A minibinder for a NUDIX hydrolase

The starting design is a 64-residue minibinder with two helices and a short tail, and modelling cannot place it reliably on its target, a putative NUDIX family hydrolase from Alphaproteobacteria.

Target: MSDSRRFPAQPLLGVSILCHRGDRVLLVRRGKQPFLGHWSLPGGLVELGETLRAAAERELLEETGVTAHLEGPVDVVDLIERGADGRIDAHFVLAVYTGPHSAGEPRAGDDADATAFVALDDLDALQTTPGTPARIRRLLGAG

Starting design: GLTPEEQREFERIEANYIRQSALARFYRRFVTDEEARARAQRDLDEAEREAFRFLLENMPEALL

This is the structural model for those sequences.
């Protein structure tokens, strides 16, 4: 039995997707803790045997019901926490994909309680998970 | 899930993040003193780091 999230034997690998339509970005609202009711970018863990692109396409469709013409990874983030004893407490690598909406209308999957294309001007009115607005602005400004 | 102790710790972290996010936004929109705006942003950055550390240790999928 292993605690796959804490003290991992190897990094956990995830993807995150910035799907846009005009000046709006697709977000999902968390349906459970932590940060219940907070909005974030769609994403999830990479499954064994998937490419990063395939994971991004799958997570986008599963969580939101839409597809996009994804390019990437446009950003790769190392999230590493080291304990006082020097042991790695957690290690997570996040690959970020972006692209324009291509098909489908947003419909929340079982893991989220809402999804919507949100105008950039409206982001400040939403409760978002930590770092989400800055990440969105950086990704759109770099593009 | 979180244990009751982890849940209480998370609630403190979440409340602090929400507060610091609102303060940083207020300073960005309404305060012209650049040093005060920078201090508010540093406080938000710290709240974000604390939240990321907790999530990464306990619920890394929530970072997605």
């Amino acid at each position: 039995m292993s605690d796959s999230r804490r003290f991992p034997a190897q990094p956990l690998l995830g993807v995150s997707i910035l799907c846009h339509r005009g000046d709006r970005v697709l977000l999902v609202r968390r349906g459970k803790q932590p940060f219940l009711g907070h909005w974030s970018l769609p994403g999830g863990l990479v499954e064994l045997g998937e490419t990063l692109r395939a994971a991004a396409e799958r997570e986008l469709l599963e969580e939101t019901g839409v597809t996009a013409h994804l390019e990437g990874p446009v950003d790769v983030v190392d999230l590493i926490e080291r304990g006082a004893d020097g042991r790695i407490d957690a290690h997570f690598v996040l690959a970020v994909y972006t692209g324009p909406h291509s098909a489908g209308e947003p419909r929340a999957g079982d893991d989220a309680d809402a999804t919507a294309f949100v105008a950039l001007d409206d982001l400040d009115a939403l409760q978002t998970t930590p770092g989400t607005p800055a990440r969105i602005r950086r990704l759109l400004g770099a593009g | 899930g979180l244990t009751p102790e982890e849940q209480r710790e998370f609630e403190r972290i979440e409340a602090n993040y929400i507060r610091q996010s609102a303060l940083a936004r207020f300073y960005r929109r309404f305060v012209t003193d650049e040093e005060a705006r920078a201090r508010a942003q540093r406080d938000l950055d710290e709240a974000e780091r604390e939240a990321f550390r907790f999530l990464l240790e306990n619920m890394p999928e929530a970072l997605l």

All structures and binding effects here are computed, not measured. Each round mutates the incumbent, the best binder so far.

Round 1. E14K replaces Glu14 in the binder's first helix, whose partners are uncertain. How does it affect binding? Prediction: Negatively, most likely. The charge-reversed variant also lacks a reliable placement, so contacts cannot explain the decline.

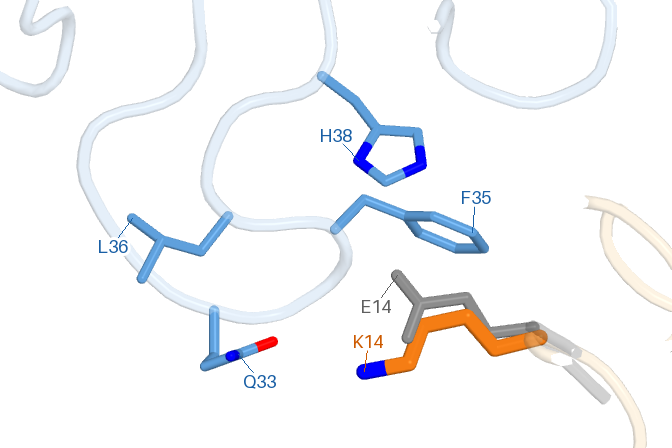
E14K, with the old side chain gray, the new one orange, and target residues Gln33, Phe35, Leu36 and His38 blue. In every panel, a dashed line is a polar contact in that particular model; the text follows the consensus of the predictions, so the two can differ.

Round 2. Y17I replaces the first helix's Tyr17, which has no established contacts. Is binding tightened or loosened? Prediction: Loosened, by the look of it. Isoleucine gives up a ring and a hydroxyl, but the placement is too uncertain to say whether either matters.

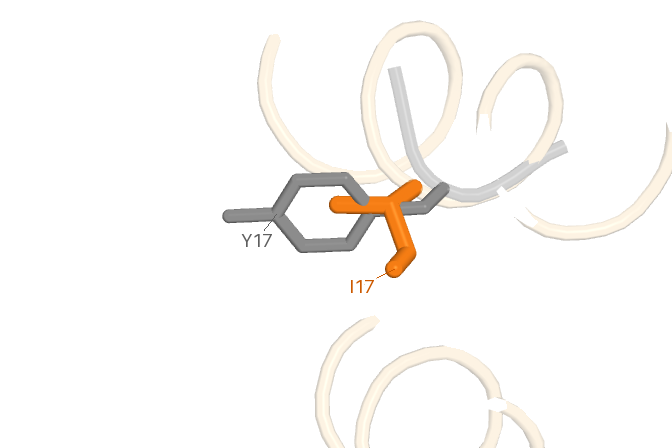
Y17I, with the old binder overlaid on the new pose and no target residue close enough to draw.

Round 3. E48F and E57W put aromatics in place of two second-helix glutamates with unknown partners. Do they leave binding unchanged? Prediction: No, binding goes down. No dependable pose emerges, and neither mutation can be blamed alone.

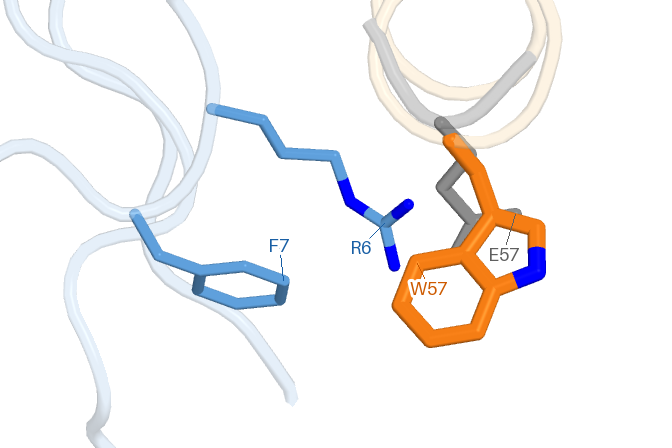
E57W near target Arg6 and Phe7, with the old binder overlaid on the new pose.

Round 4. E14H returns to the binder's Glu14, its contacts still unresolved. Does it reduce affinity? Prediction: Yes, it does. The pose stays uncertain and offers no explanation. The starting design remains the incumbent.

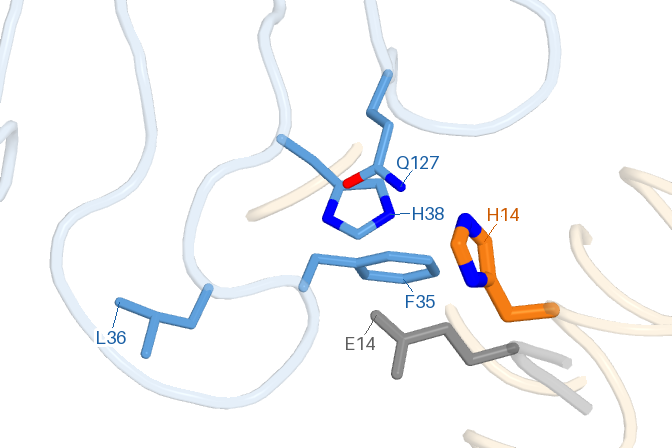
E14H with target Phe35, Leu36, His38 and Gln127.

Round 5. L64V shortens the tail's last side chain, Leu64, which has no known partner. How would you describe its impact on binding? Prediction: Strongly positive, most likely. The binder now takes a defined position, with Val64 against target Gly43, Gly44 and Phe92. Glycines leave the strand's backbone exposed, and compact valine may fit that surface better than leucine. V64 is carried forward.

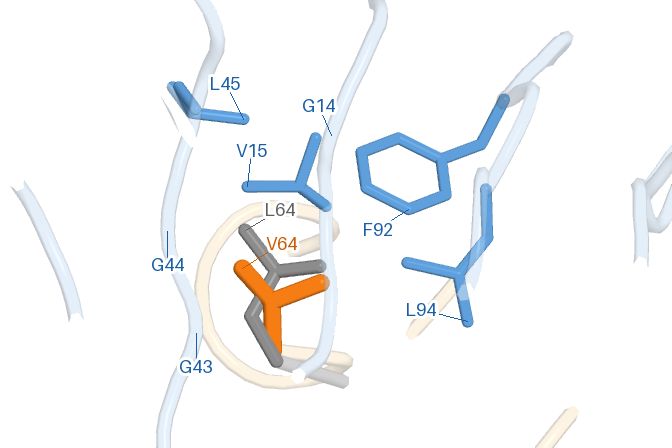
L64V with target Gly43, Gly44, Phe92 and their neighbours.

Round 6. M59A trims the tail's Met59, which rests on target Pro34. Is binding tightened or loosened? Prediction: Loosened, it seems. Alanine hardly reaches the proline, probably sacrificing useful nonpolar contact. Met59 stays.

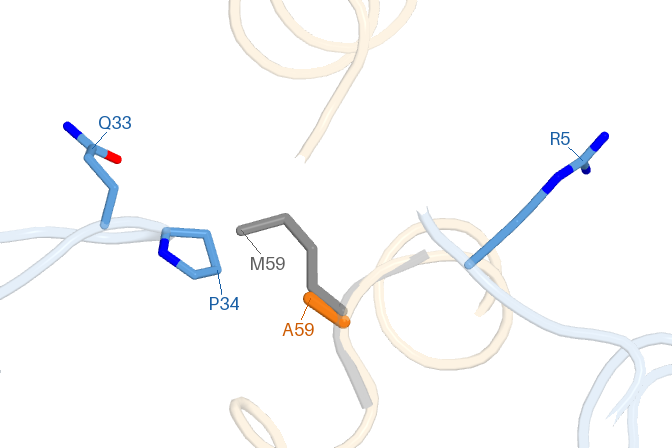
M59A with target Arg5, Gln33 and Pro34.

Round 7. E57R reverses the charge of second-helix Glu57, which touches target Glu81 and lies near Asp89, both also acidic. Is binding unchanged? Prediction: No, it goes up. Arg57 touches both and forms a salt bridge with Asp89. Trading repulsion for attraction apparently outweighs having target Arg6 nearby. E57R joins the incumbent.

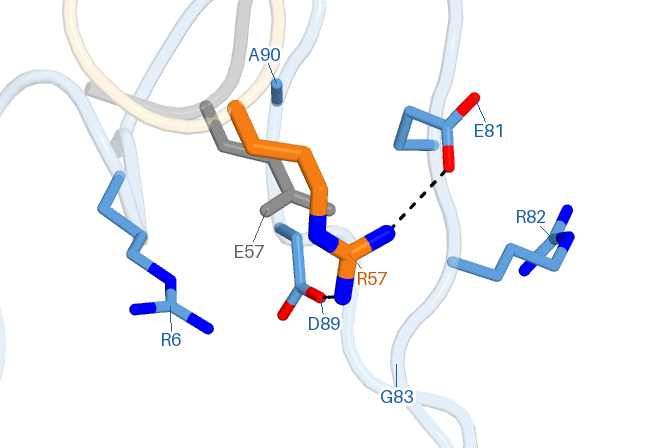
E57R with target Arg6, Glu81 and Asp89.

Round 8. E48T replaces second-helix Glu48, which lies against target Pro130 and hydrogen-bonds to the backbone of Gly131. Does it reduce affinity? Prediction: No, it raises it. Thr48 keeps only the proline contact. Elsewhere, binder Leu56 meets target Phe92, and binder Glu6 forms a salt bridge with target Arg5, though it also nears the target's acidic Asp3. The benefit may come from this resettling. E48T is kept.

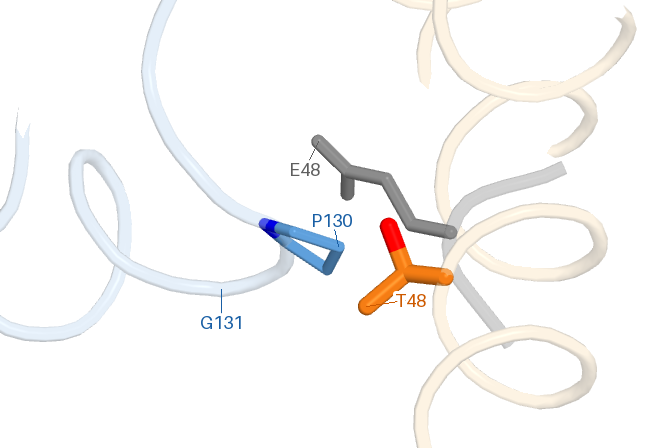
E48T with target Pro130 and Gly131.

Round 9. L63Y enlarges the tail's Leu63, which leans on target Phe92. What is its impact on binding? Prediction: Strongly negative, most likely. Tyr63 keeps Phe92, reaches target Leu79 and hydrogen-bonds to target Arg135, but binder Leu56 loses target Ile80 and Ala90. The ring may win its contacts at the expense of neighbouring packing. Leu63 stays.

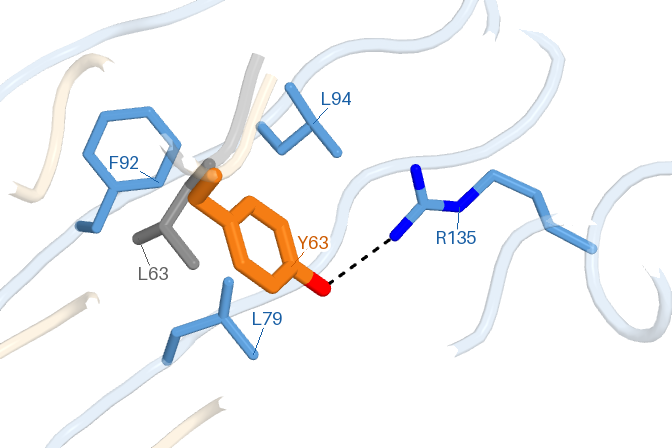
L63Y with target Leu79, Phe92, Leu94 and Arg135.

Round 10. E14D shortens the binder's Glu14, which now touches target Phe35 and hydrogen-bonds to its backbone. Is binding tightened or loosened? Prediction: Greatly loosened, by the look of it. The binder loses its defined placement. Since aspartate keeps the charge, and lysine and histidine also fare worse, the site probably needs glutamate's combination of reach and carboxylate. Glu14 stays.

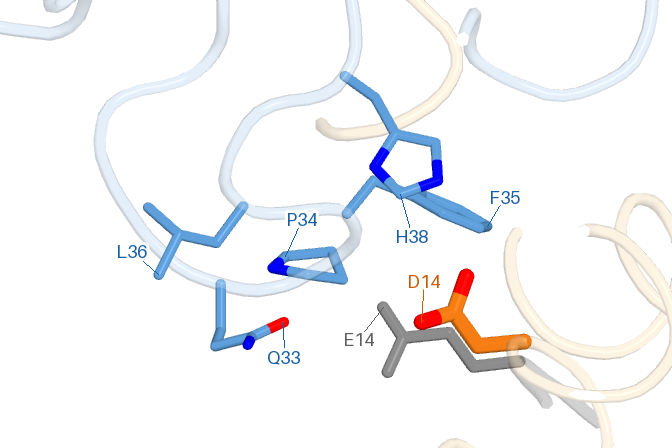
E14D with target Pro34, Phe35, Leu36 and His38.

Round 11. P60M replaces the tail's Pro60, which sits against target Leu12. Does it leave binding unchanged? Prediction: No, binding goes down. Methionine adds target Arg5, Ala90 and Phe92, while binder Leu56 loses Phe92. Proline's rigidity may be worth more than the extra contacts. The incumbent stands.

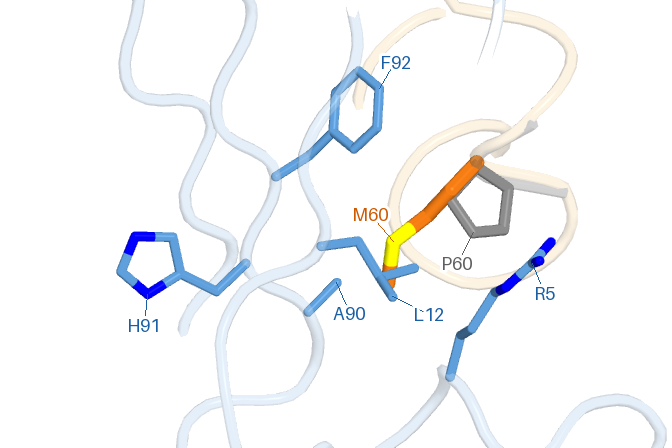
P60M with target Arg5, Leu12, Ala90 and Phe92.

Round 12. L56Y and A62S come together. Second-helix Leu56 nestles among target Leu79, Ile80, Glu81, Ala90 and Phe92, while the tail's Ala62 touches target Pro34. Does the pair reduce affinity? Prediction: Yes, sharply. Ser62 keeps Pro34, but Tyr56 shifts to target Leu12, Asp89, Ala90 and His91. Tyrosine may be too bulky for leucine's place, though the mutations' effects cannot be separated. Neither is kept.

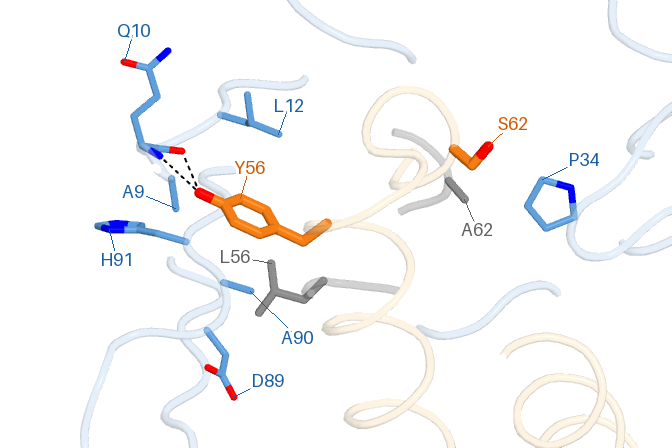
L56Y and A62S with target Leu12, Pro34, Asp89, Ala90 and His91.

Round 13. I18L moves the branch point of first-helix Ile18, which contacts target His38. How does it affect binding? Prediction: Very negatively, most likely. Leucine still touches His38, while target Arg5 trades its salt bridge with binder Glu6 for one with binder Glu61. This hints at a shifted fit, but the contacts do not explain so large a loss. Ile18 stays.

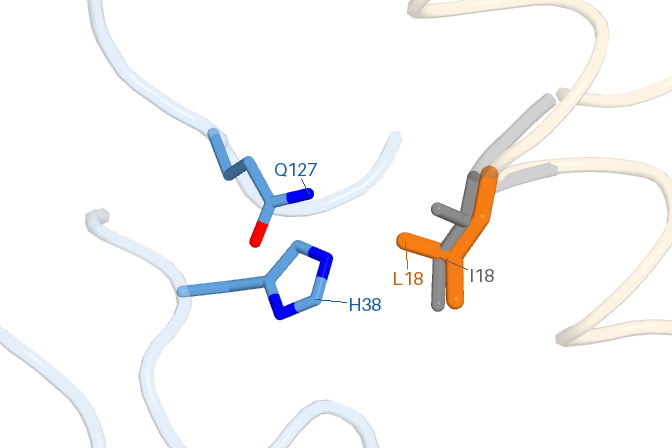
I18L with target His38 and Gln127.

Round 14. G1M and F52L replace the binder's Gly1, which grazes target Arg5, and second-helix Phe52, which covers target Pro130 and Gly131. Is binding tightened or loosened? Prediction: Tightened, by the look of it. Met1 likewise only brushes Arg5, and Leu52 retains just Pro130. A smaller side chain may suit this target loop, but neither mutation can take sole credit. Both are carried forward.

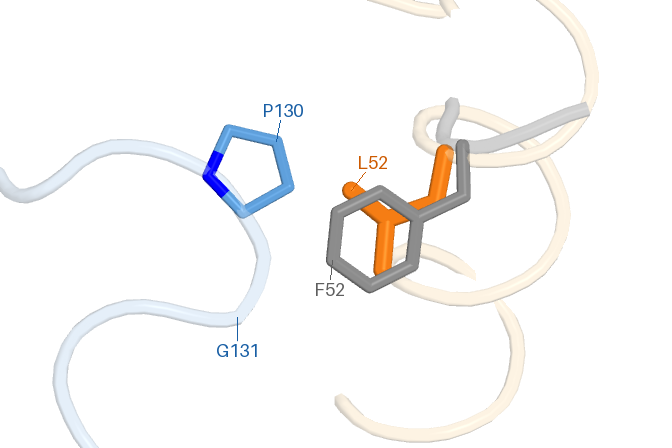
F52L with target Pro130 and Gly131.

Round 15. L56K puts a charge where binder Leu56 meets target Leu79, Ile80, Glu81, Ala90 and Phe92. Is binding unchanged? Prediction: No, it drops steeply. Lysine keeps Leu79 and forms a salt bridge with Glu81 but gives up the rest, and binder Arg25 lets go of target Leu126. An ion pair seemingly cannot replace the nonpolar fit. Leu56 stays.

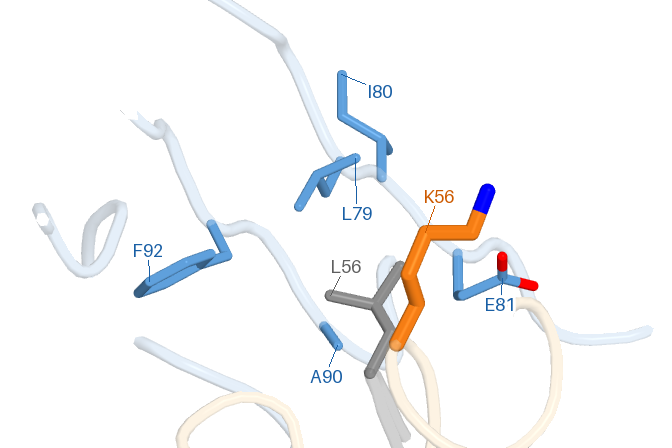
L56K with target Leu79, Ile80, Glu81, Ala90 and Phe92.

Round 16. T48D and V64S alter binder Thr48, beside target Pro130, and binder Val64, against target Gly43, Gly44 and Phe92. Do they reduce affinity? Prediction: Yes, greatly. Asp48 keeps Pro130 and restores the hydrogen bond to target Gly131, Ser64 loses Gly43, and binder Arg25 parts from target Leu126. Poorer tail packing or the return of an acid at position 48 could be responsible. Both mutations are dropped.

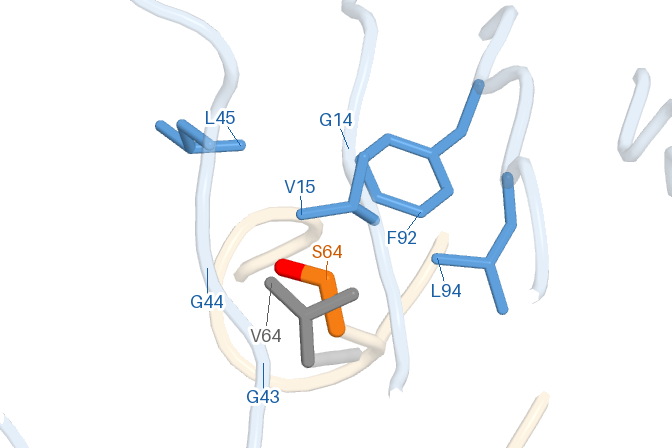
V64S with target Gly43, Gly44, Phe92 and their neighbours.

Round 17. R29L removes the charge of first-helix Arg29, which lies against target Asp124. What is its impact on binding? Prediction: Strongly negative, most likely. Leucine finds no lasting partner, binder Arg28 loses its packing against Asp124, and binder Arg25 releases target Leu126. Arg29 may help hold this end of the helix near the acidic residue, and it stays.

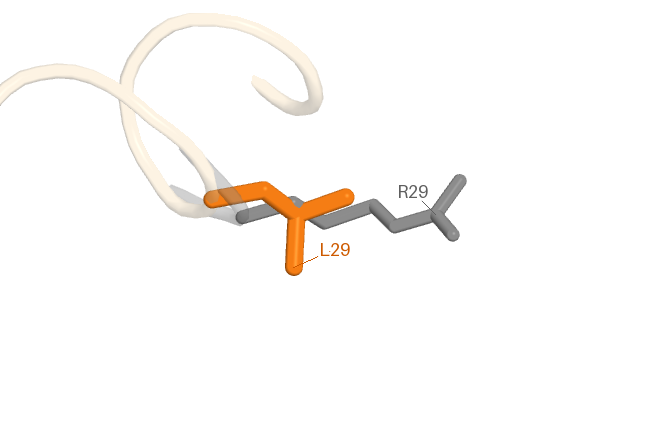
R29L, with the old binder overlaid on the new pose and no target residue close enough to draw.

The best design is the incumbent from round 14, carrying G1M, E48T, F52L, E57R and L64V. It has a confidently modelled interface and is predicted to bind far better than the start.

Final design: MLTPEEQREFERIEANYIRQSALARFYRRFVTDEEARARAQRDLDEATREALRFLLRNMPEALV

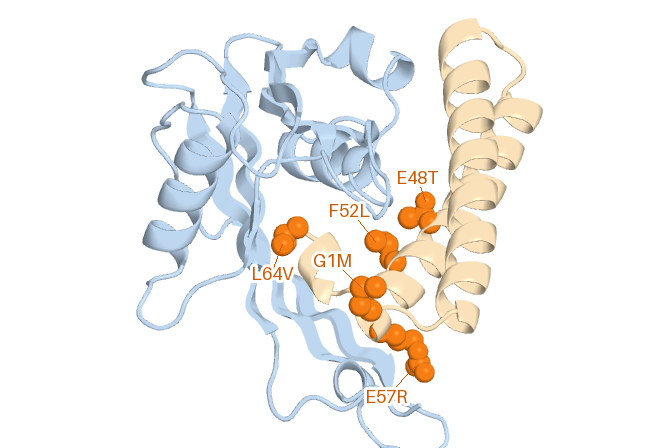
The final complex, with the target pale blue, the binder pale orange, and side chains that differ from the start as orange spheres.

What does this target want from a binder? Along the target's strands, the predictions favor modestly sized nonpolar side chains: binder Leu56, Leu63 and Val64 gather around target Phe92, with valine also covering Gly43 and Gly44. In the binder's tail they prefer Met59 reaching target Pro34 and a rigid Pro60 on target Leu12. Binder Thr48 and Leu52 sit at target Pro130, although Leu52 is never tested alone.

The predictions also favor arginine facing the target's acids, at binder position 57 for Glu81 and Asp89, and at 29, alongside Arg25 and Arg28, for Asp124. Earlier in the first helix, they call for Glu14 to reach the backbone of target Phe35, Tyr17 to hydrogen-bond to the backbone of target Thr128 and Thr129, and Ile18 against target His38. They argue against shortening binder Glu14 or Met59, exchanging Ile18 for leucine, or putting lysine at 56 or tyrosine at 63, where new polar contacts come at the cost of existing packing.